# Editing a minibinder against a bacterial N-acetyltransferase domain protein

The binder covers a patch of strands and loops on a bacterial N-acetyltransferase domain-containing protein. Leucines and prolines give this surface a nonpolar floor, while arginines and a lysine supply positive charge.

Target sequence: MESLLTDRLLLLPLTLRDAQQIQQKFPIWDVVKYLDASAVPWPYPAEGGLTFVRDIALPKMQCGSGFFWSIRPKVAPDTLIGVINLVCDTEDHRGFWLSPEWQGQGLISEASTAVTHFWFTQLNRPYLRVTKAAPNQASAAISRKNGMRLVGREERDYVGGHFPTEIWEIRREEWLKNNR

Starting minibinder, 66 residues: MFSKKFLKSMKPLVREYKKNGSIDEDDKQWVVAFYLIYKSENGLPAPDLSLKEIIDFLAENVFDID

Backbone model:
């Protein structure tokens, strides 16, 4: 699994060394409230970062069913500021979180573009489908920026409550046309 | 442009590989990441090299290591 580099970011495959920074930075209400309740225990366990990396991320990367990167500023690559992932064996293909102090600067859109390029050109997948809580307006803006189309709705349990959920999709040919 | 801290952490890894023929697995991806950032910050293409080739490039062109 390879690192990805953007204008401002290093996306580095997760290792066990990342567990401590994930434990320190992820369990923040504004980070987790729109994440799937079945995937994120709340209150976050004292070993949540370790069990996430060791028991979820690394096994999926080893078997090729998932790809997980730490998000790091290129000018300060020792600092983990979030995680972005691709999962191939469900219909919810891309997930992410970013520390609040790094939000609002287009960094998630930048990271999303890089991993979506990987999804379509390295993994050769036919479409990318993502879900998001309807109240999460920042996530909707990222999907629209990526050229994704709203293709469905459902209900889901999130850490912050039971919310309407939007399903967004883009096809490989649409992506390649817009992102040569 | 690299921080002095990041540069300082990479040179020992390159030296260790040159001496021992290997480094810790997690350090391998940091060396690759450093190579990619170096190429990007200097406006250079980053061909898909083996770890040994990346180490040799960094030893010769960045760190001046025998």
């Amino acid at each position: 699994m390879e690192s990805l580099l953007t204008d401002r970011l290093l996306l580095l495959p997760l290792t066990l060394r990342d567990a401590q920074q994930i434990q320190q930075k992820f369990p923040i209400w504004d980070v987790v409230k729109y994440l799937d309740a079945s995937a994120v225990p709340w209150p976050y366990p004292a070993e949540g970062g370790l069990t996430f990396v060791r028991d979820i991320a690394l096994p999926k990367m080893q078997c090729g069913s998932g790809f997980f990167w730490s998000i790091r500023p290129k000018v300060a690559p020792d600092t983990l500021i979030g995680v972005i992932n691709l999962v191939c064996d469900t219909e919810d293909h891309r997930g992410f979180w970013l520390s609040p102090e790094w939000q609002g600067q287009g960094l998630i859109s930048e990271a999303s573009t890089a991993v979506t390029h990987f999804w379509f050109t390295q993994l050769n997948r036919p479409y990318l489908r993502v879900t998001k809580a309807a109240p999460n307006q920042a996530s909707a803006a990222i999907s629209r920026k990526n050229g994704m189309r709203l293709v469905g709705r459902e209900e889901r349990d999130y850490v912050g409550g039971h919310f309407p959920t939007e399903i967004w999709e883009i096809r490989r040919e649409e992506w390649l046309k817009n992102n040569r | 442009m690299f921080s002095k801290k990041f540069l300082k952490s990479m040179k020992p890894l390159v030296r260790e590989y040159k001496k021992n023929g290997s480094i810790d697995e997690d350090d391998k991806q940091w060396v690759v990441a450093f190579y990619l950032i170096y190429k990007s910050e200097n406006g250079l293409p980053a061909p898909d090299l083996s770890l040994k080739e990346i180490i040799d490039f960094l030893a010769e062109n960045v760190f001046d290591i025998d």

All structures and changes in binding described here are predictions of a computational model, not experimental observations.

Binder helix 2 makes most of the starting interface. At one end, its Asp26 and Asp27 join loop residue Asp24 in salt bridges to target Arg17. In the middle, binder Gln29, Trp30 and Ala33 cover the nonpolar floor. At the other end, binder Ile37, Ser40 and Glu41 meet target Lys74. From helix 1, binder Phe6 rests on target Pro77.

Each mutant is made from, and compared with, the incumbent: the best design so far.

## Mutant 1: E16K/D26E

E16K/D26E scores about level with the starting design, which remains the incumbent. Binder position 16, in helix 1, makes no lasting target contact with either charge. Binder Glu26 keeps the aspartate's packing on target Thr15 and Arg17 and its salt bridge to Arg17, and adds a hydrogen bond to Thr15. The longer acid appears to fit without an evident advantage.

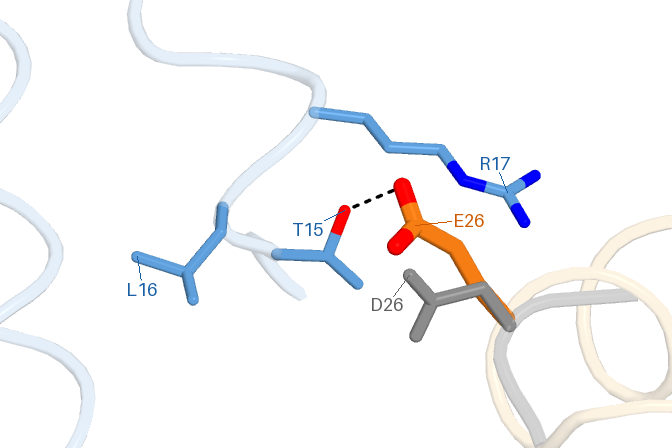
D26E beside target Thr15, Leu16 and Arg17, with the old side chain gray, the new one orange and target residues blue. These views use one predicted model apiece and draw its polar contacts as dashes; some don't hold up in repeat predictions, and the text doesn't count them.

## Mutant 2: I37N/S40K

With I37N/S40K, the modelled interaction gets much weaker. In the incumbent, binder Ile37 lies against target Lys74 and binder Ser40 hydrogen-bonds to it; the mutant cannot be placed reliably. Losing nonpolar surface and setting one lysine near another could each be responsible.

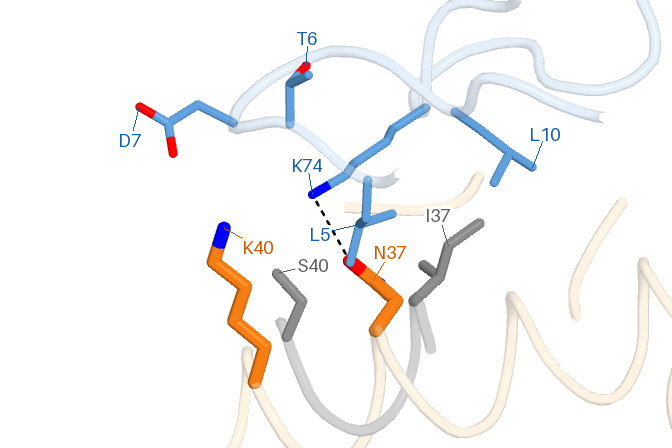
I37N/S40K with target Leu5, Thr6, Asp7, Leu10 and Lys74.

## Mutant 3: A33I/E41M

A33I/E41M scores below the incumbent. Binder Ala33 sits on target Leu10, whereas Ile33 meets target Leu12. Binder Met41 cannot form the salt bridge to target Lys74 and only grazes that residue and Val75.

Elsewhere, binder Ser3 gains a backbone hydrogen bond with target Val75, and binder Phe6 and Trp30 reach target Asp78. However, binder Asp26 and Gln29 lose their packing on target Thr15 and Leu12, respectively, and binder Asp27 loses its salt bridge. This suggests a shifted helix, perhaps from the added bulk at position 33.

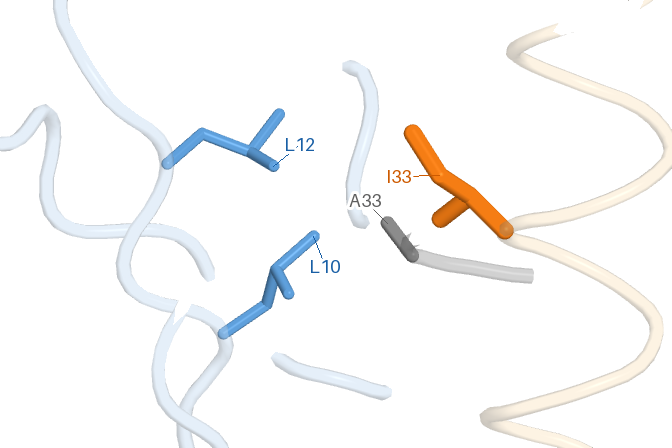
A33I with target Leu10 and Leu12.

## Mutant 4: S40W/E41W

The calculation strongly disfavors S40W/E41W. Two polar partners of target Lys74 give way to large indole rings, and no dependable binding geometry emerges. Crowding at this end of helix 2, lost polar contacts, or both may be the cause.

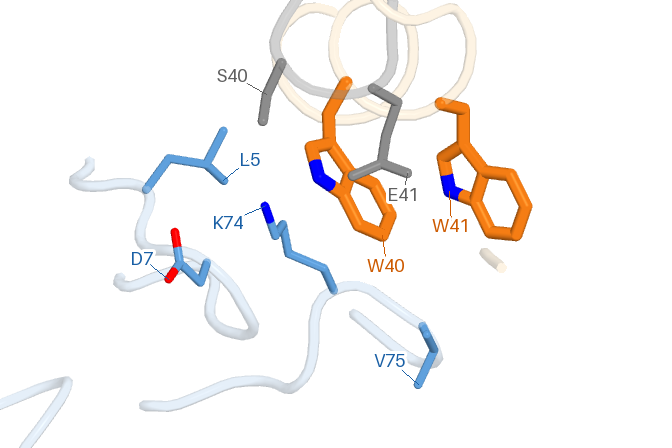
S40W/E41W with target Leu5, Asp7, Lys74 and Val75.

## Mutant 5: K5D/D24T

K5D/D24T scores far below the incumbent. Before the edits, binder Lys5 in helix 1 brushes target Asp78, and binder Asp24 pairs with target Arg17. Afterward, the binder's position is uncertain. Asp5 may repel the target's aspartate, and threonine cannot form a salt bridge, so both edits plausibly worsen the charge match.

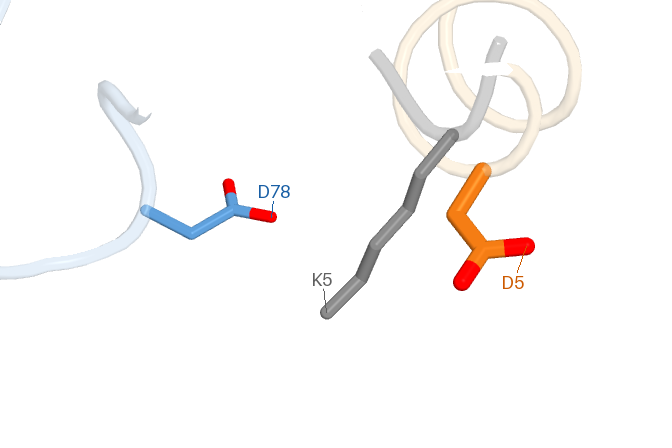
K5D near target Asp78, with the mutant laid onto the earlier design's pose.

## Mutant 6: D26E/S40L

The modelled interface deteriorates sharply with D26E/S40L, leaving no trustworthy arrangement to inspect. Since D26E is tolerated in mutant 1, suspicion falls on binder Leu40, which is bulkier than serine and cannot hydrogen-bond to target Lys74 through its side chain. That remains an inference, as S40L is not made alone.

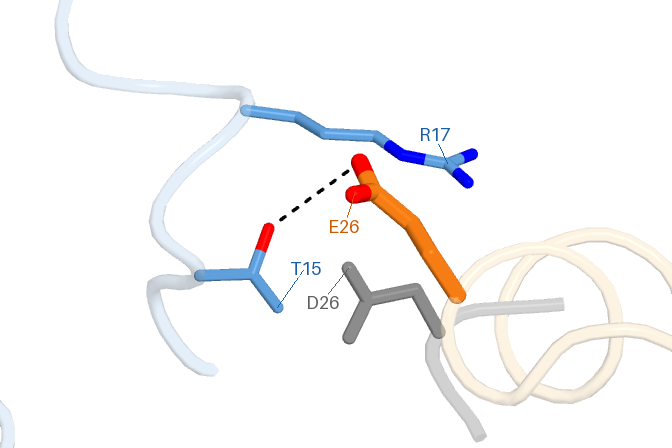
D26E with target Thr15 and Arg17.

## Mutant 7: D27E/Q29S

D27E/Q29S is heavily disfavored by the calculation. In the incumbent, binder Asp27 pairs with target Arg17, while binder Gln29 covers target Leu12 and Pro13 and hydrogen-bonds to the Pro13 backbone. The mutant finds no well-defined placement. Serine may be too short to cover that patch, or glutamate may sit poorly beside the arginine.

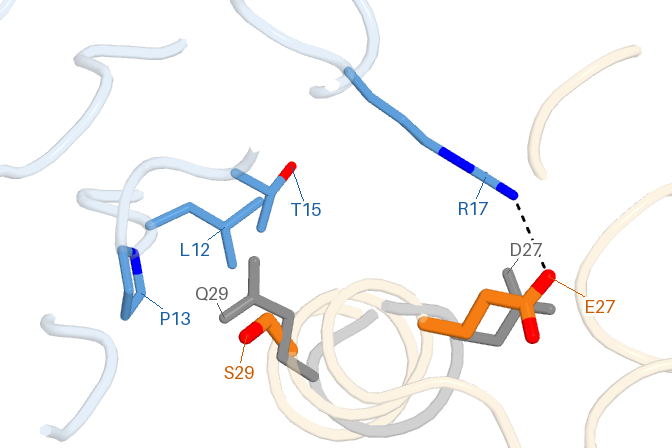
D27E/Q29S with target Leu12, Pro13, Thr15 and Arg17.

## Mutant 8: Q29M/V32K

With Q29M/V32K, the modelled interaction gets stronger, and this mutant becomes the incumbent. Binder Met29 gives up glutamine's hydrogen bond but still covers target Leu12 and Pro13, and now reaches Thr15. A long, flexible, nonpolar side chain seems to suit this patch. Binder position 32, also in helix 2, has no persistent target contact before or after, though a contribution from the lysine cannot be excluded.

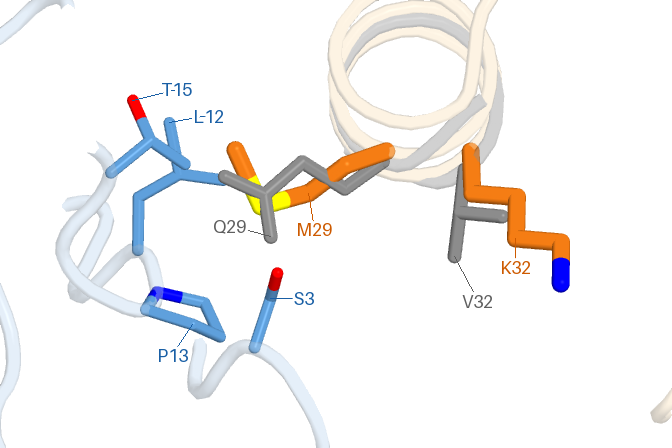
Q29M/V32K with target Ser3, Leu12, Pro13 and Thr15.

## Mutant 9: I37W/E41K

I37W/E41K scores far below the new incumbent. There, binder Ile37 nestles among target Leu10, Lys74 and Pro77, and binder Glu41 pairs with that lysine. The mutant's contacts cannot be assigned with confidence. Tryptophan may overfill the space, and the charge reversal could turn attraction into repulsion.

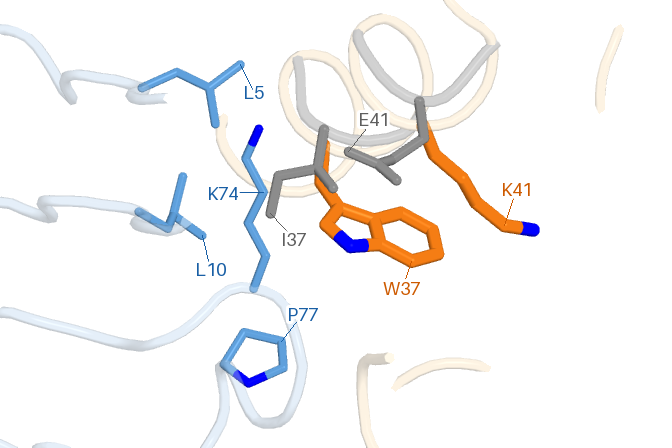
I37W/E41K with target Leu5, Leu10, Lys74 and Pro77.

## Mutant 10: D24L/E41D

D24L/E41D weakens the modelled interaction. Salt bridges fade to marginal contacts at both ends of helix 2: binder Leu24 has no charge to offer target Arg17, and binder Asp41 seems too short to engage target Lys74. The two effects cannot be separated here.

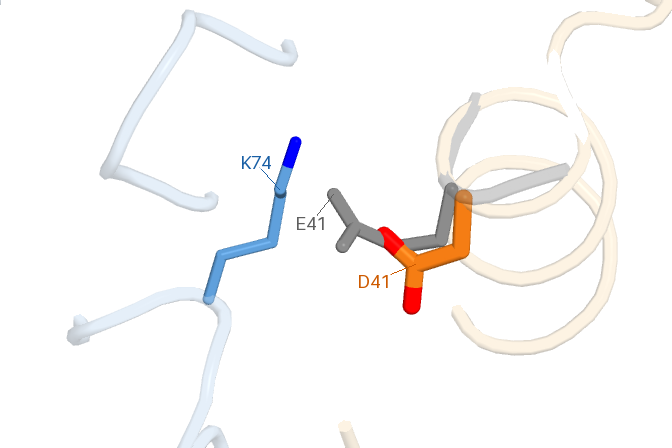
E41D with target Lys74.

## Mutant 11: F2I/W30F

The calculation disfavors F2I/W30F. Binder Phe2, in the N-terminal loop, skims target Lys74 and Val75, while Ile2 holds no regular contact. Binder Phe30 keeps tryptophan's contacts with target Leu12 and Arg72 but misses Pro77, and the salt bridge from binder Glu41 also disappears. The larger ring may be needed to span this surface, although F2I could share the blame.

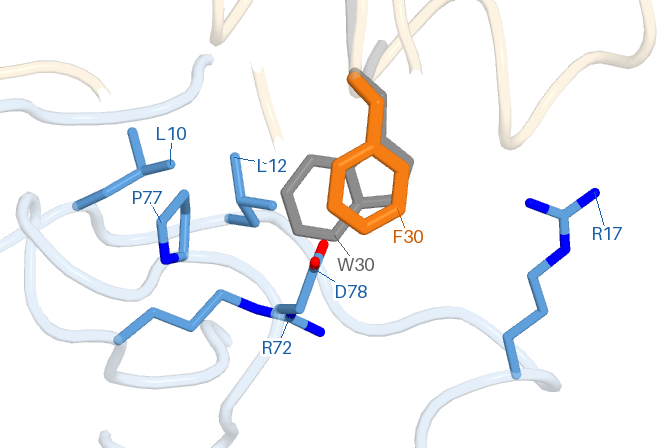
W30F with target Leu10, Leu12, Arg17, Arg72, Pro77 and Asp78.

## Mutant 12: D48S

D48S leaves the modelled interaction essentially unchanged and is not carried forward. Neither side chain at this binder loop position engages the target consistently, which fits the neutral result.

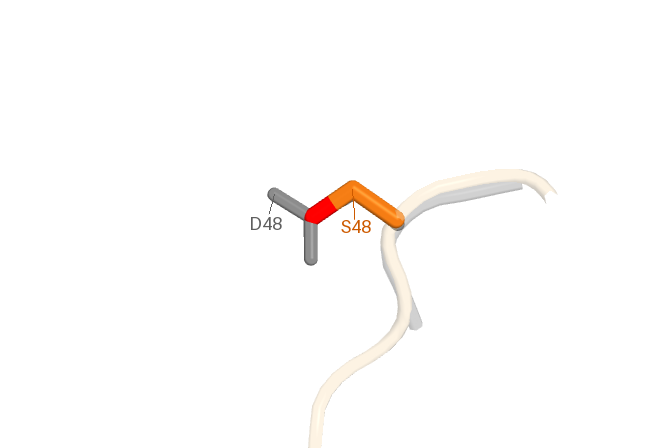
D48S, with no target residue close enough to be drawn.

## Mutant 13: S3W

With S3W, the modelled interface deteriorates. Binder Ser3, in the N-terminal loop, lightly contacts target Val75, whereas Trp3 finds no stable partner. Binder Phe2 gains target Pro77, but binder Ile37 loses target Leu10. The cost therefore looks indirect, possibly a change in how helix 2 sits.

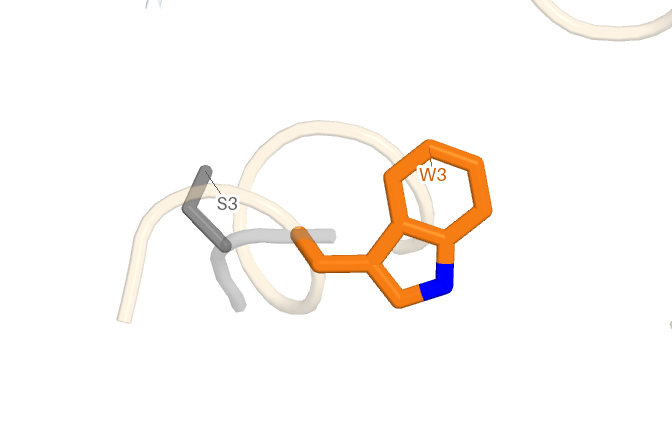
S3W, with the old binder laid onto the new pose and no target residue close enough to be drawn.

## Mutant 14: I37L

I37L scores above the incumbent and replaces it, with Q29M/V32K retained. Binder Leu37 touches target Leu10, Lys74 and Pro77, just as isoleucine does, so its different branching may simply fit better. Binder Phe6 also gains target Asp78. The salt bridge from binder Glu41 to target Lys74 is lost, showing that a predicted gain is possible without it.

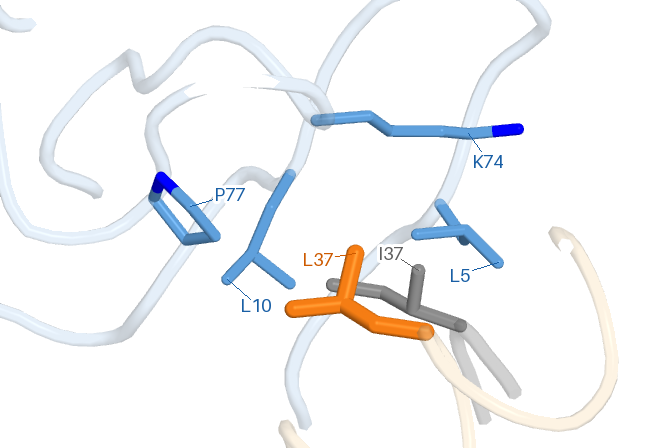
I37L with target Leu5, Leu10, Lys74 and Pro77.

## Mutant 15: P12A/I55A

P12A/I55A is favored by the calculation, and both edits are kept. Binder positions 12 (helix 1) and 55 (helix 3) make no sustained target contact in either design, so contacts do not explain the gain. Replacing proline may regularize helix 1, but neither edit is isolated.

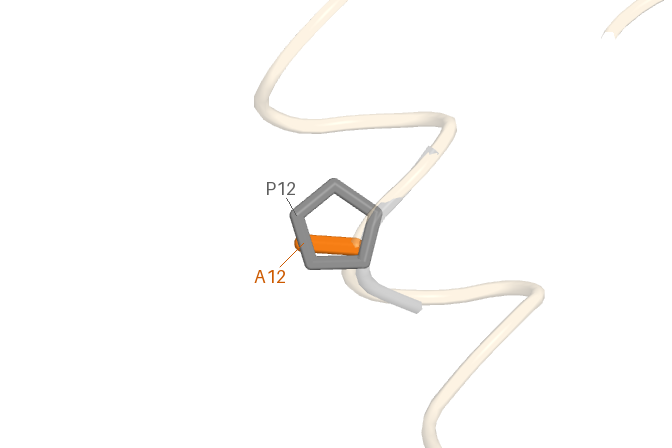
P12A, with no target residue close enough to be drawn.

## The final design: P12A/Q29M/V32K/I37L/I55A

Mutant 15 is the overall best. It scores far above the starting design, and its interface is predicted with confidence.

Final sequence: MFSKKFLKSMKALVREYKKNGSIDEDDKMWVKAFYLLYKSENGLPAPDLSLKEIADFLAENVFDID

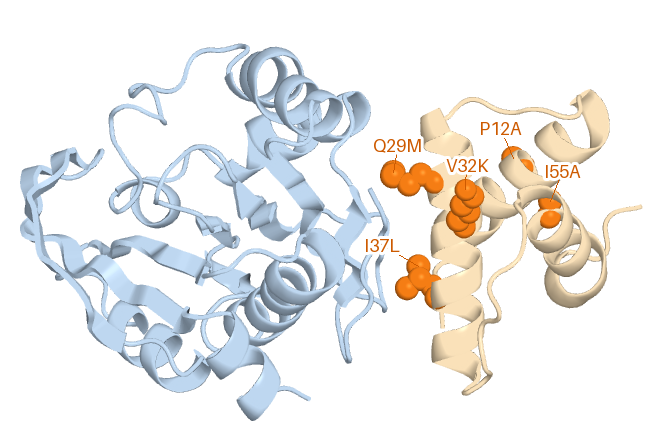
The whole final complex, with the target pale blue, the binder pale orange and side chains that differ from the start as orange spheres.

## What this target wants from a binder

The predictions favor a helix with a nonpolar face and polar ends. Binder position 29 suits a long nonpolar side chain, with methionine covering target Leu12, Pro13 and Thr15. Position 30 suits a large aromatic, with tryptophan spanning target Leu12, Arg72 and Pro77. A small Ala33 sits on target Leu10, and binder Leu37 ends up among target Leu5, Leu10, Lys74 and Pro77. Binder Phe2 and Phe6 add cover over that proline.

At the ends, the favored designs keep acids at binder positions 24, 26 and 27 around target Arg17, and a small hydrogen-bonding Ser40 beside target Lys74. The case for binder Glu41 is less clear: every mutant replacing it scores lower, but each carries a second edit, and the final design lacks its salt bridge.

The calculation disfavors tryptophan at binder position 3. On the less certain evidence of paired edits, it also disfavors removing the acid at 24, adding one at 5, shrinking 29 or 30, enlarging 33 or 40, and making 37 polar or very bulky.